# Reading a Helical Binder's Interface on a Metal-Binding Domain

The target is a heavy-metal-associated domain-containing protein from Microbacteriaceae, perhaps one domain of a longer chain. Such domains typically bind metal ions through a pair of cysteines.

Target sequence: MIGQTDNDLGLSEYQVTGMTCAHCVAAVTKEVGKLAGPENVSIALVPGGTSVLTVTGAPLDRAAVAAAIDEAGYELVAESR

The site combines two helical stretches, Ala22 to Lys34 and Asp70 to Ala72, with the loops beside them: Gly18 to Cys21, Pro47 and Gly48, and Gly73 and Tyr74. It offers small greasy surfaces, an acidic patch at Asp70 and Glu71, and the exposed ring of Tyr74. The binder is a 65-residue helical minibinder that meets the site with its first two helices.

Starting sequence: SSEEVKELAARDHIRAAEQNPELLEASANFIQRVRRLAMRRGNRRILRLADEFKRKFGGRVRVEW

Nothing here was tested at the bench: the structures and the verdicts on binding are all a model's output. Each design below is compared with the parent sequence, meaning the best one so far.

## Helix 1 along the target's helices

Glu3, on the binder's helix 1, sits close to the target's Glu71, acid beside acid. Suppose Glu3Lys reverses that charge. The swap would impair recognition of the target: true or not? True, and the predicted loss is large, so the parent sequence stays. The model finds no reliable placement for this design, so there are no new contacts to read. Opposite charges should attract, and the contacts don't explain the result.

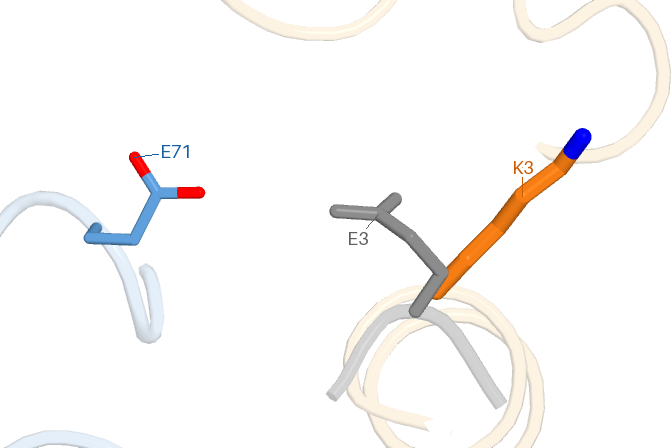
Glu3Lys beside the target's Glu71, with the old side chain in gray, the new one in orange and the target in blue. Throughout, dashed lines are the polar contacts of just the one model drawn; the description keeps to bonds found in a majority of the models.

Two residues along, Val5 rests against the target's Ala26 and Ala27. Is Val5Asp expected to increase the binder's affinity? No; a large decrease is expected, and valine stays. Again the model gives no dependable pose. A likely reason is that a charged aspartate is a poor partner for two alanines.

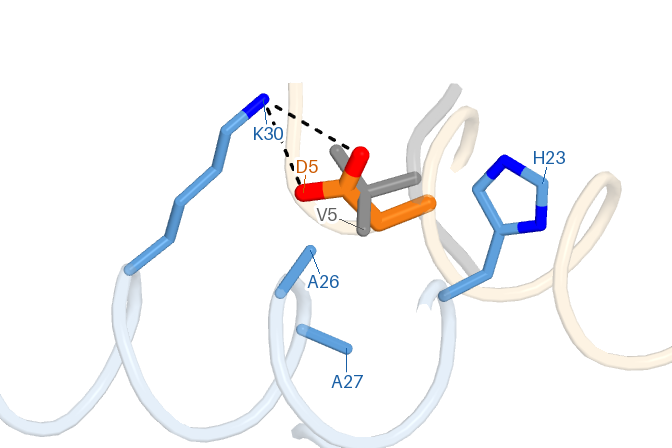
Val5Asp, shown with the target's His23, Ala26, Ala27 and Lys30.

## The Tyr74 loop and His23

On helix 2, Phe30 lies against the target's Gly73 and Tyr74, while neighboring Asn29 has no steady contact. Would Asn29Arg and Phe30Met together carry a binding penalty? None; the pair is a predicted bonus, and both swaps carry forward. Met30 covers the same two residues and Arg29 still finds no steady partner, so the contacts don't show where the gain comes from.

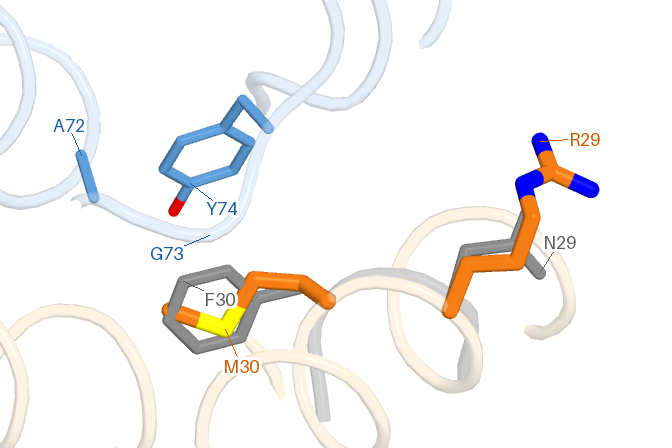
Phe30Met and Asn29Arg, shown with the target's Ala72, Gly73 and Tyr74.

Leu8, on helix 1, packs against the target's His23. Trimming it with Leu8Ala would impair recognition. True? It is, by the model's reckoning: binding is predicted to weaken, though not drastically, and leucine stays. Ala8 still touches His23, so the listed contacts alone don't account for the loss.

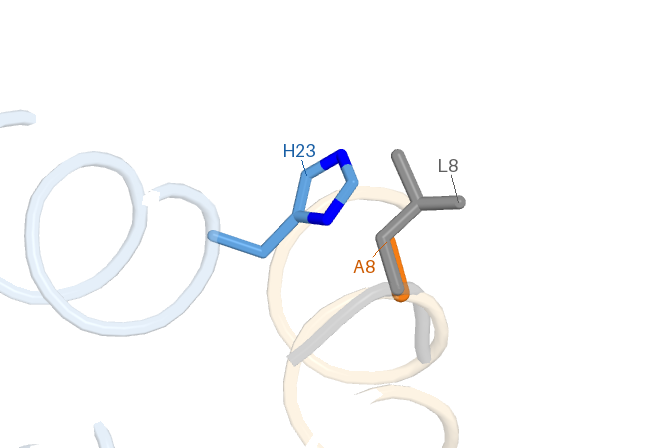
Leu8Ala facing the target's His23.

Now three swaps at once: Val5Leu at the two alanines, Met30Phe at Gly73 and Tyr74, and Arg44Gln on helix 3, away from any steady contact. Is the trio expected to raise affinity? No, a large drop is expected, and the parent sequence keeps all three of its residues. Leu5 adds Lys30 to its alanine contacts and Phe30 holds its old ones, but Ser2 no longer packs on Lys30. The blame can't be divided among the three.

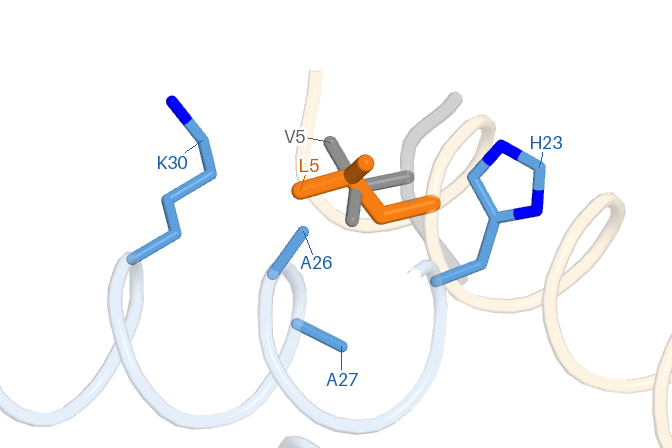
Val5Leu, shown with the target's His23, Ala26, Ala27 and Lys30.

## The acidic patch at Asp70 and Glu71

Leu37, on helix 2, is a greasy residue lying against the target's acidic Glu71. Any binding penalty from Leu37Lys? None; a plain gain is predicted, and Lys37 joins the parent sequence. It forms a salt bridge with Asp70, hydrogen-bonds to that residue's backbone and still packs on Glu71. The likely reason is that a positive charge suits acidic surroundings better than leucine does.

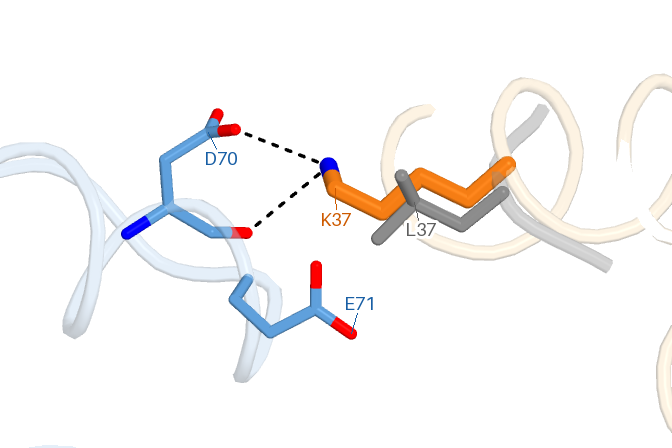
Leu37Lys beside the target's Asp70 and Glu71.

Lys6, on helix 1, pairs with Glu71 and packs on the target's Ala72. Would Lys6Asn impair recognition? Yes, that holds, with a large predicted loss, and lysine stays. Asn6 hydrogen-bonds to the backbone of Glu71, but the salt bridge and the Ala72 contact vanish, and Arg33 loses its own salt bridge with Asp70. Asparagine is probably too short and too polar to replace lysine's long chain.

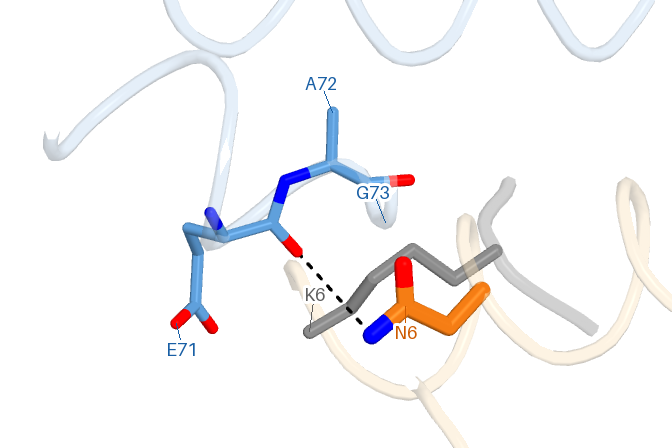
Lys6Asn, shown with the target's Glu71, Ala72 and Gly73.

Arg33, on helix 2, forms a salt bridge with Asp70 and lies over Gly73 and Tyr74; next to it, Val34 only grazes Ala72 and Gly73. Can Arg33Gln with Val34Ile be expected to increase affinity? No; a steep decrease is predicted, and neither swap is kept. The model offers no trustworthy pose. Glutamine has no charge to offer Asp70, which may contribute, but the two swaps were not separated.

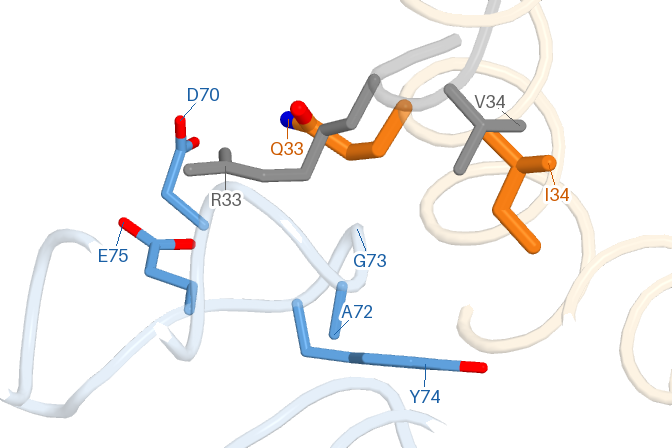
Arg33Gln and Val34Ile, shown with the target's Asp70, Ala72, Gly73, Tyr74 and Glu75.

Consider the same two basic positions together: Lys6Met, giving up the Glu71 salt bridge, and Arg33Lys, at Asp70, Gly73 and Tyr74. Is there a penalty? None, and no bonus either: predicted binding holds steady, so the parent sequence is unchanged. Met6 merely brushes Glu71, while Lys33 keeps the Asp70 salt bridge and the Gly73 contact but leaves Tyr74. Lysine retains arginine's positive charge, which probably helps.

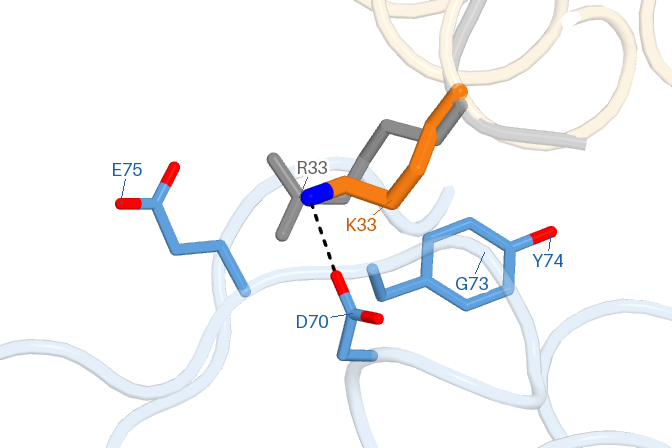
Arg33Lys, shown with the target's Asp70, Gly73, Tyr74 and Glu75.

Next come Lys6Gln at Glu71 and Ala72, Leu8Phe at His23, and Met30Val at Gly73 and Tyr74. Together they would impair recognition of the target. True? True, and severely, according to the model; none is kept. Gln6 hydrogen-bonds to Glu71's backbone without a salt bridge, Phe8 still packs on His23, and Val30 touches Gly18 and Tyr74 instead of Gly73. With three changes at once, no single culprit emerges.

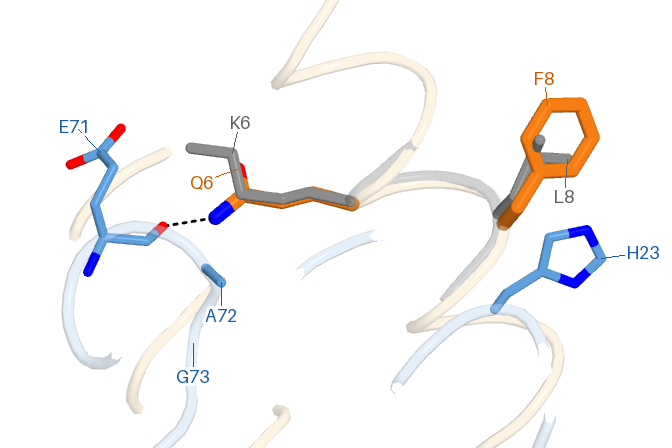
Lys6Gln and Leu8Phe, shown with the target's His23, Glu71, Ala72 and Gly73.

## The loops from Gly18 to Tyr74

Three helix 2 residues change here: Leu23Met, which starts out packed on the target's Thr20; Ala26Gly, which starts out skimming Gly18 and Thr20; and Met30Gln, at Gly73 and Tyr74. Is affinity expected to increase? No; a large decrease is predicted, and the parent sequence stands. Met23 only skims Thr20 and Gly48, and Gly26 has no steady contact. Gln30 keeps its packing and adds a hydrogen bond to Tyr74, which evidently doesn't rescue the set.

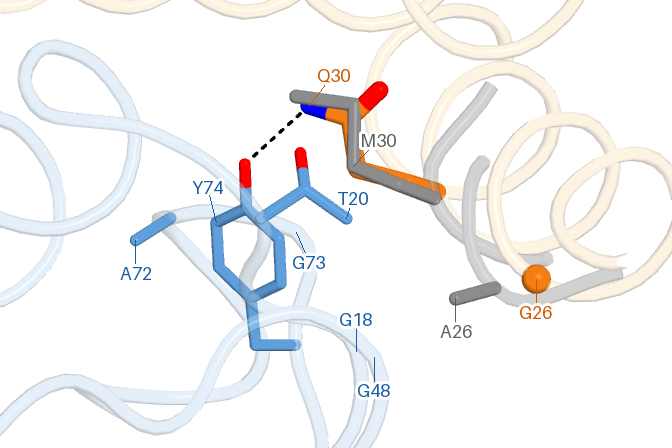
Met30Gln and Ala26Gly, shown with the target's Gly18, Thr20, Gly48, Ala72, Gly73 and Tyr74.

Ser1, in the loop before helix 1, just reaches the target's Lys30, and Met30 still covers Gly73 and Tyr74. Do Ser1Tyr and Met30Ser bring a penalty? Yes, a heavy one is predicted, and both are dropped. Tyr1 gains nothing beyond that light touch. Ser30 hydrogen-bonds to Gly18's backbone and packs on Tyr74, but loses Gly73, and Ser2 loses contacts with Lys30 and Lys34. Serine's small size may matter, though the pair can't be untangled.

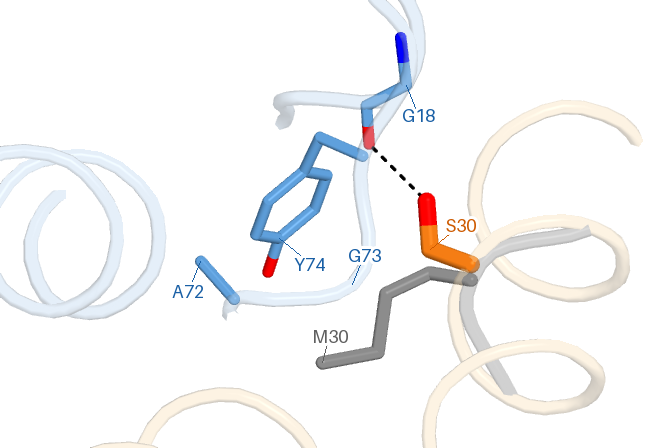
Met30Ser, shown with the target's Gly18, Ala72, Gly73 and Tyr74.

Arg33 returns, this time alone, with its salt bridge to Asp70 and its packing on Gly73 and Tyr74. Arg33Tyr would impair recognition: is that so? It is, with a large predicted loss, and arginine remains. Tyr33 packs only on Gly73, and Met30 loses its own contact there. Tyrosine has no positive charge to pair with Asp70, the likeliest reason.

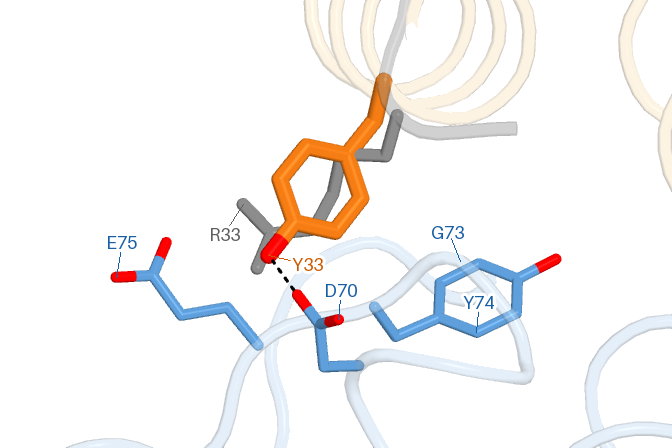
Arg33Tyr, shown with the target's Asp70, Gly73, Tyr74 and Glu75.

What of Leu23Tyr, where leucine packs on Thr20 alone? Is it expected to increase the binder's affinity? Yes, a plain increase is expected, and Tyr23 enters the parent sequence. It packs on Thr20, Pro47 and Gly48. The larger aromatic side chain probably covers more of these loops.

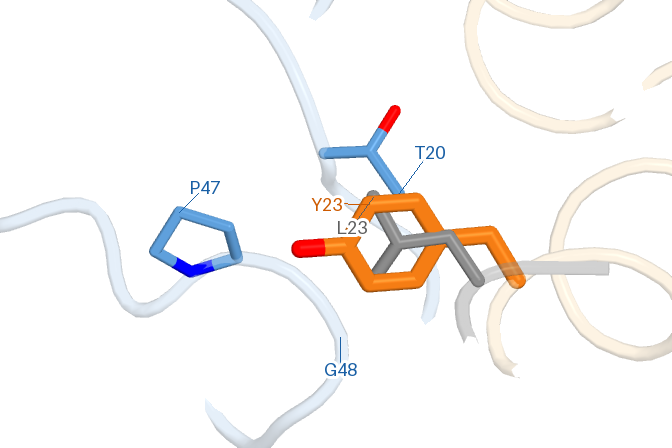
Leu23Tyr, shown with the target's Thr20, Pro47 and Gly48.

Leu8Ala now comes back in this newer parent sequence, again at His23. Any binding penalty this time? None, and no bonus: predicted affinity is about level, so leucine stays. Ala8 touches His23 as before. The swap's predicted cost depends on the surrounding sequence, and the contacts don't say why.

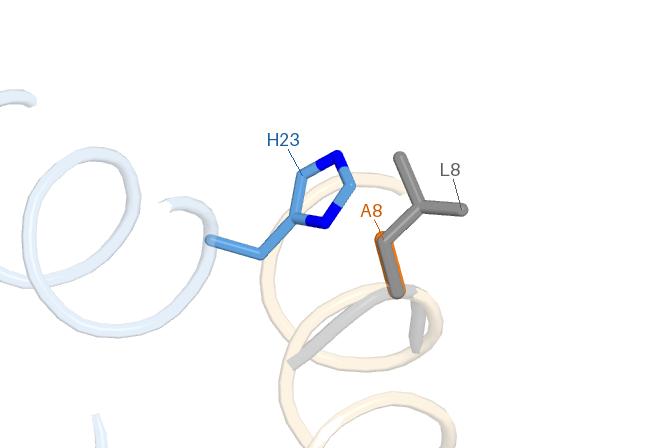
Leu8Ala facing the target's His23, in the later parent sequence.

The next design joins Ala16Ile, on helix 1 where alanine only grazes Thr20; Tyr23Phe, at Thr20, Pro47 and Gly48; and Arg33Lys, where arginine pairs with Asp70 and Glu75 and packs on Gly73 and Tyr74. Together they would impair recognition. True? Not true; recognition is predicted to improve, and all three carry forward. Ile16 packs on Thr20 and Cys21, Phe23 keeps all three contacts, and Lys33 keeps all but the Glu75 salt bridge. Isoleucine's larger greasy side chain may help, but the gain belongs to the set.

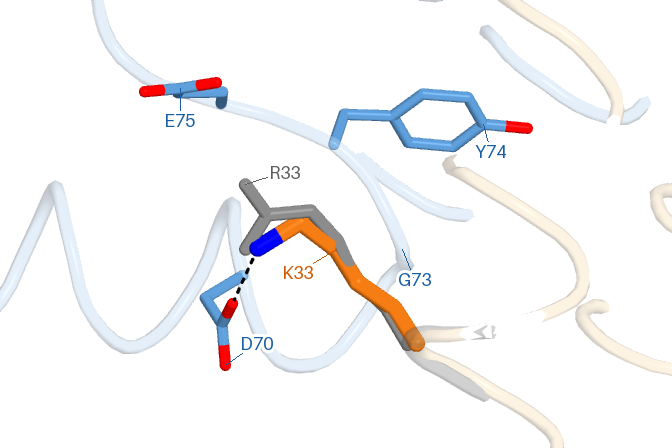
Arg33Lys, shown with the target's Asp70, Gly73, Tyr74 and Glu75.

That last design is the best overall, with far stronger predicted binding than the starting sequence and a confidently modelled interface. It carries Ala16Ile, Leu23Phe, Asn29Arg, Phe30Met, Arg33Lys and Leu37Lys.

Final sequence: SSEEVKELAARDHIRIAEQNPEFLEASARMIQKVRRKAMRRGNRRILRLADEFKRKFGGRVRVEW

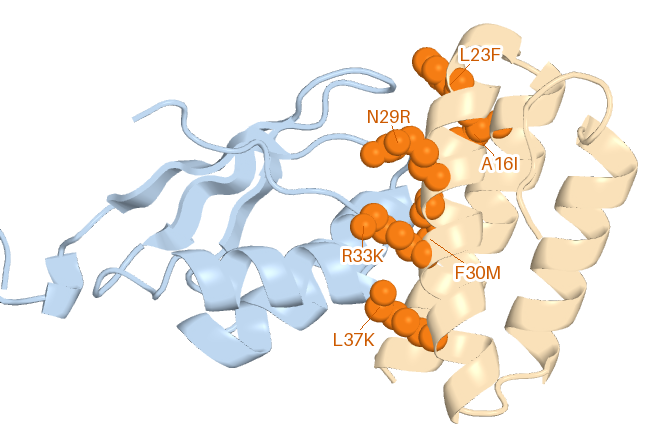
The whole final complex, with the target in pale blue, the binder in pale orange and the side chains that differ from the start as orange spheres.

## What this target wants from a binder

The predictions favor positive charge facing the acidic patch. Lysine at 37 beats leucine, and position 33 appears to want arginine or lysine; tyrosine there is costly, and glutamine fails in a paired design. Position 6 is subtler: asparagine is costly, yet methionine is tolerated alongside Arg33Lys, so a long side chain may matter as much as charge.

Near Thr20, Pro47 and Gly48, an aromatic at 23 is favored: tyrosine beats leucine, and phenylalanine sits in the best design. Isoleucine at 16 may add cover, though it was only tried in company. Against Ala26 and Ala27, position 5 favors valine and should avoid acid.

Other lessons are looser. Methionine at 30 is in every improved design, but its replacements always came with other swaps. Leucine at 8 helps in one parent sequence and hardly matters in another. Glutamate at 3 is best left alone, for reasons the contacts don't reveal. Asp12, His13 and Arg41 also make polar contacts with the target, but they were never varied, so their importance remains open.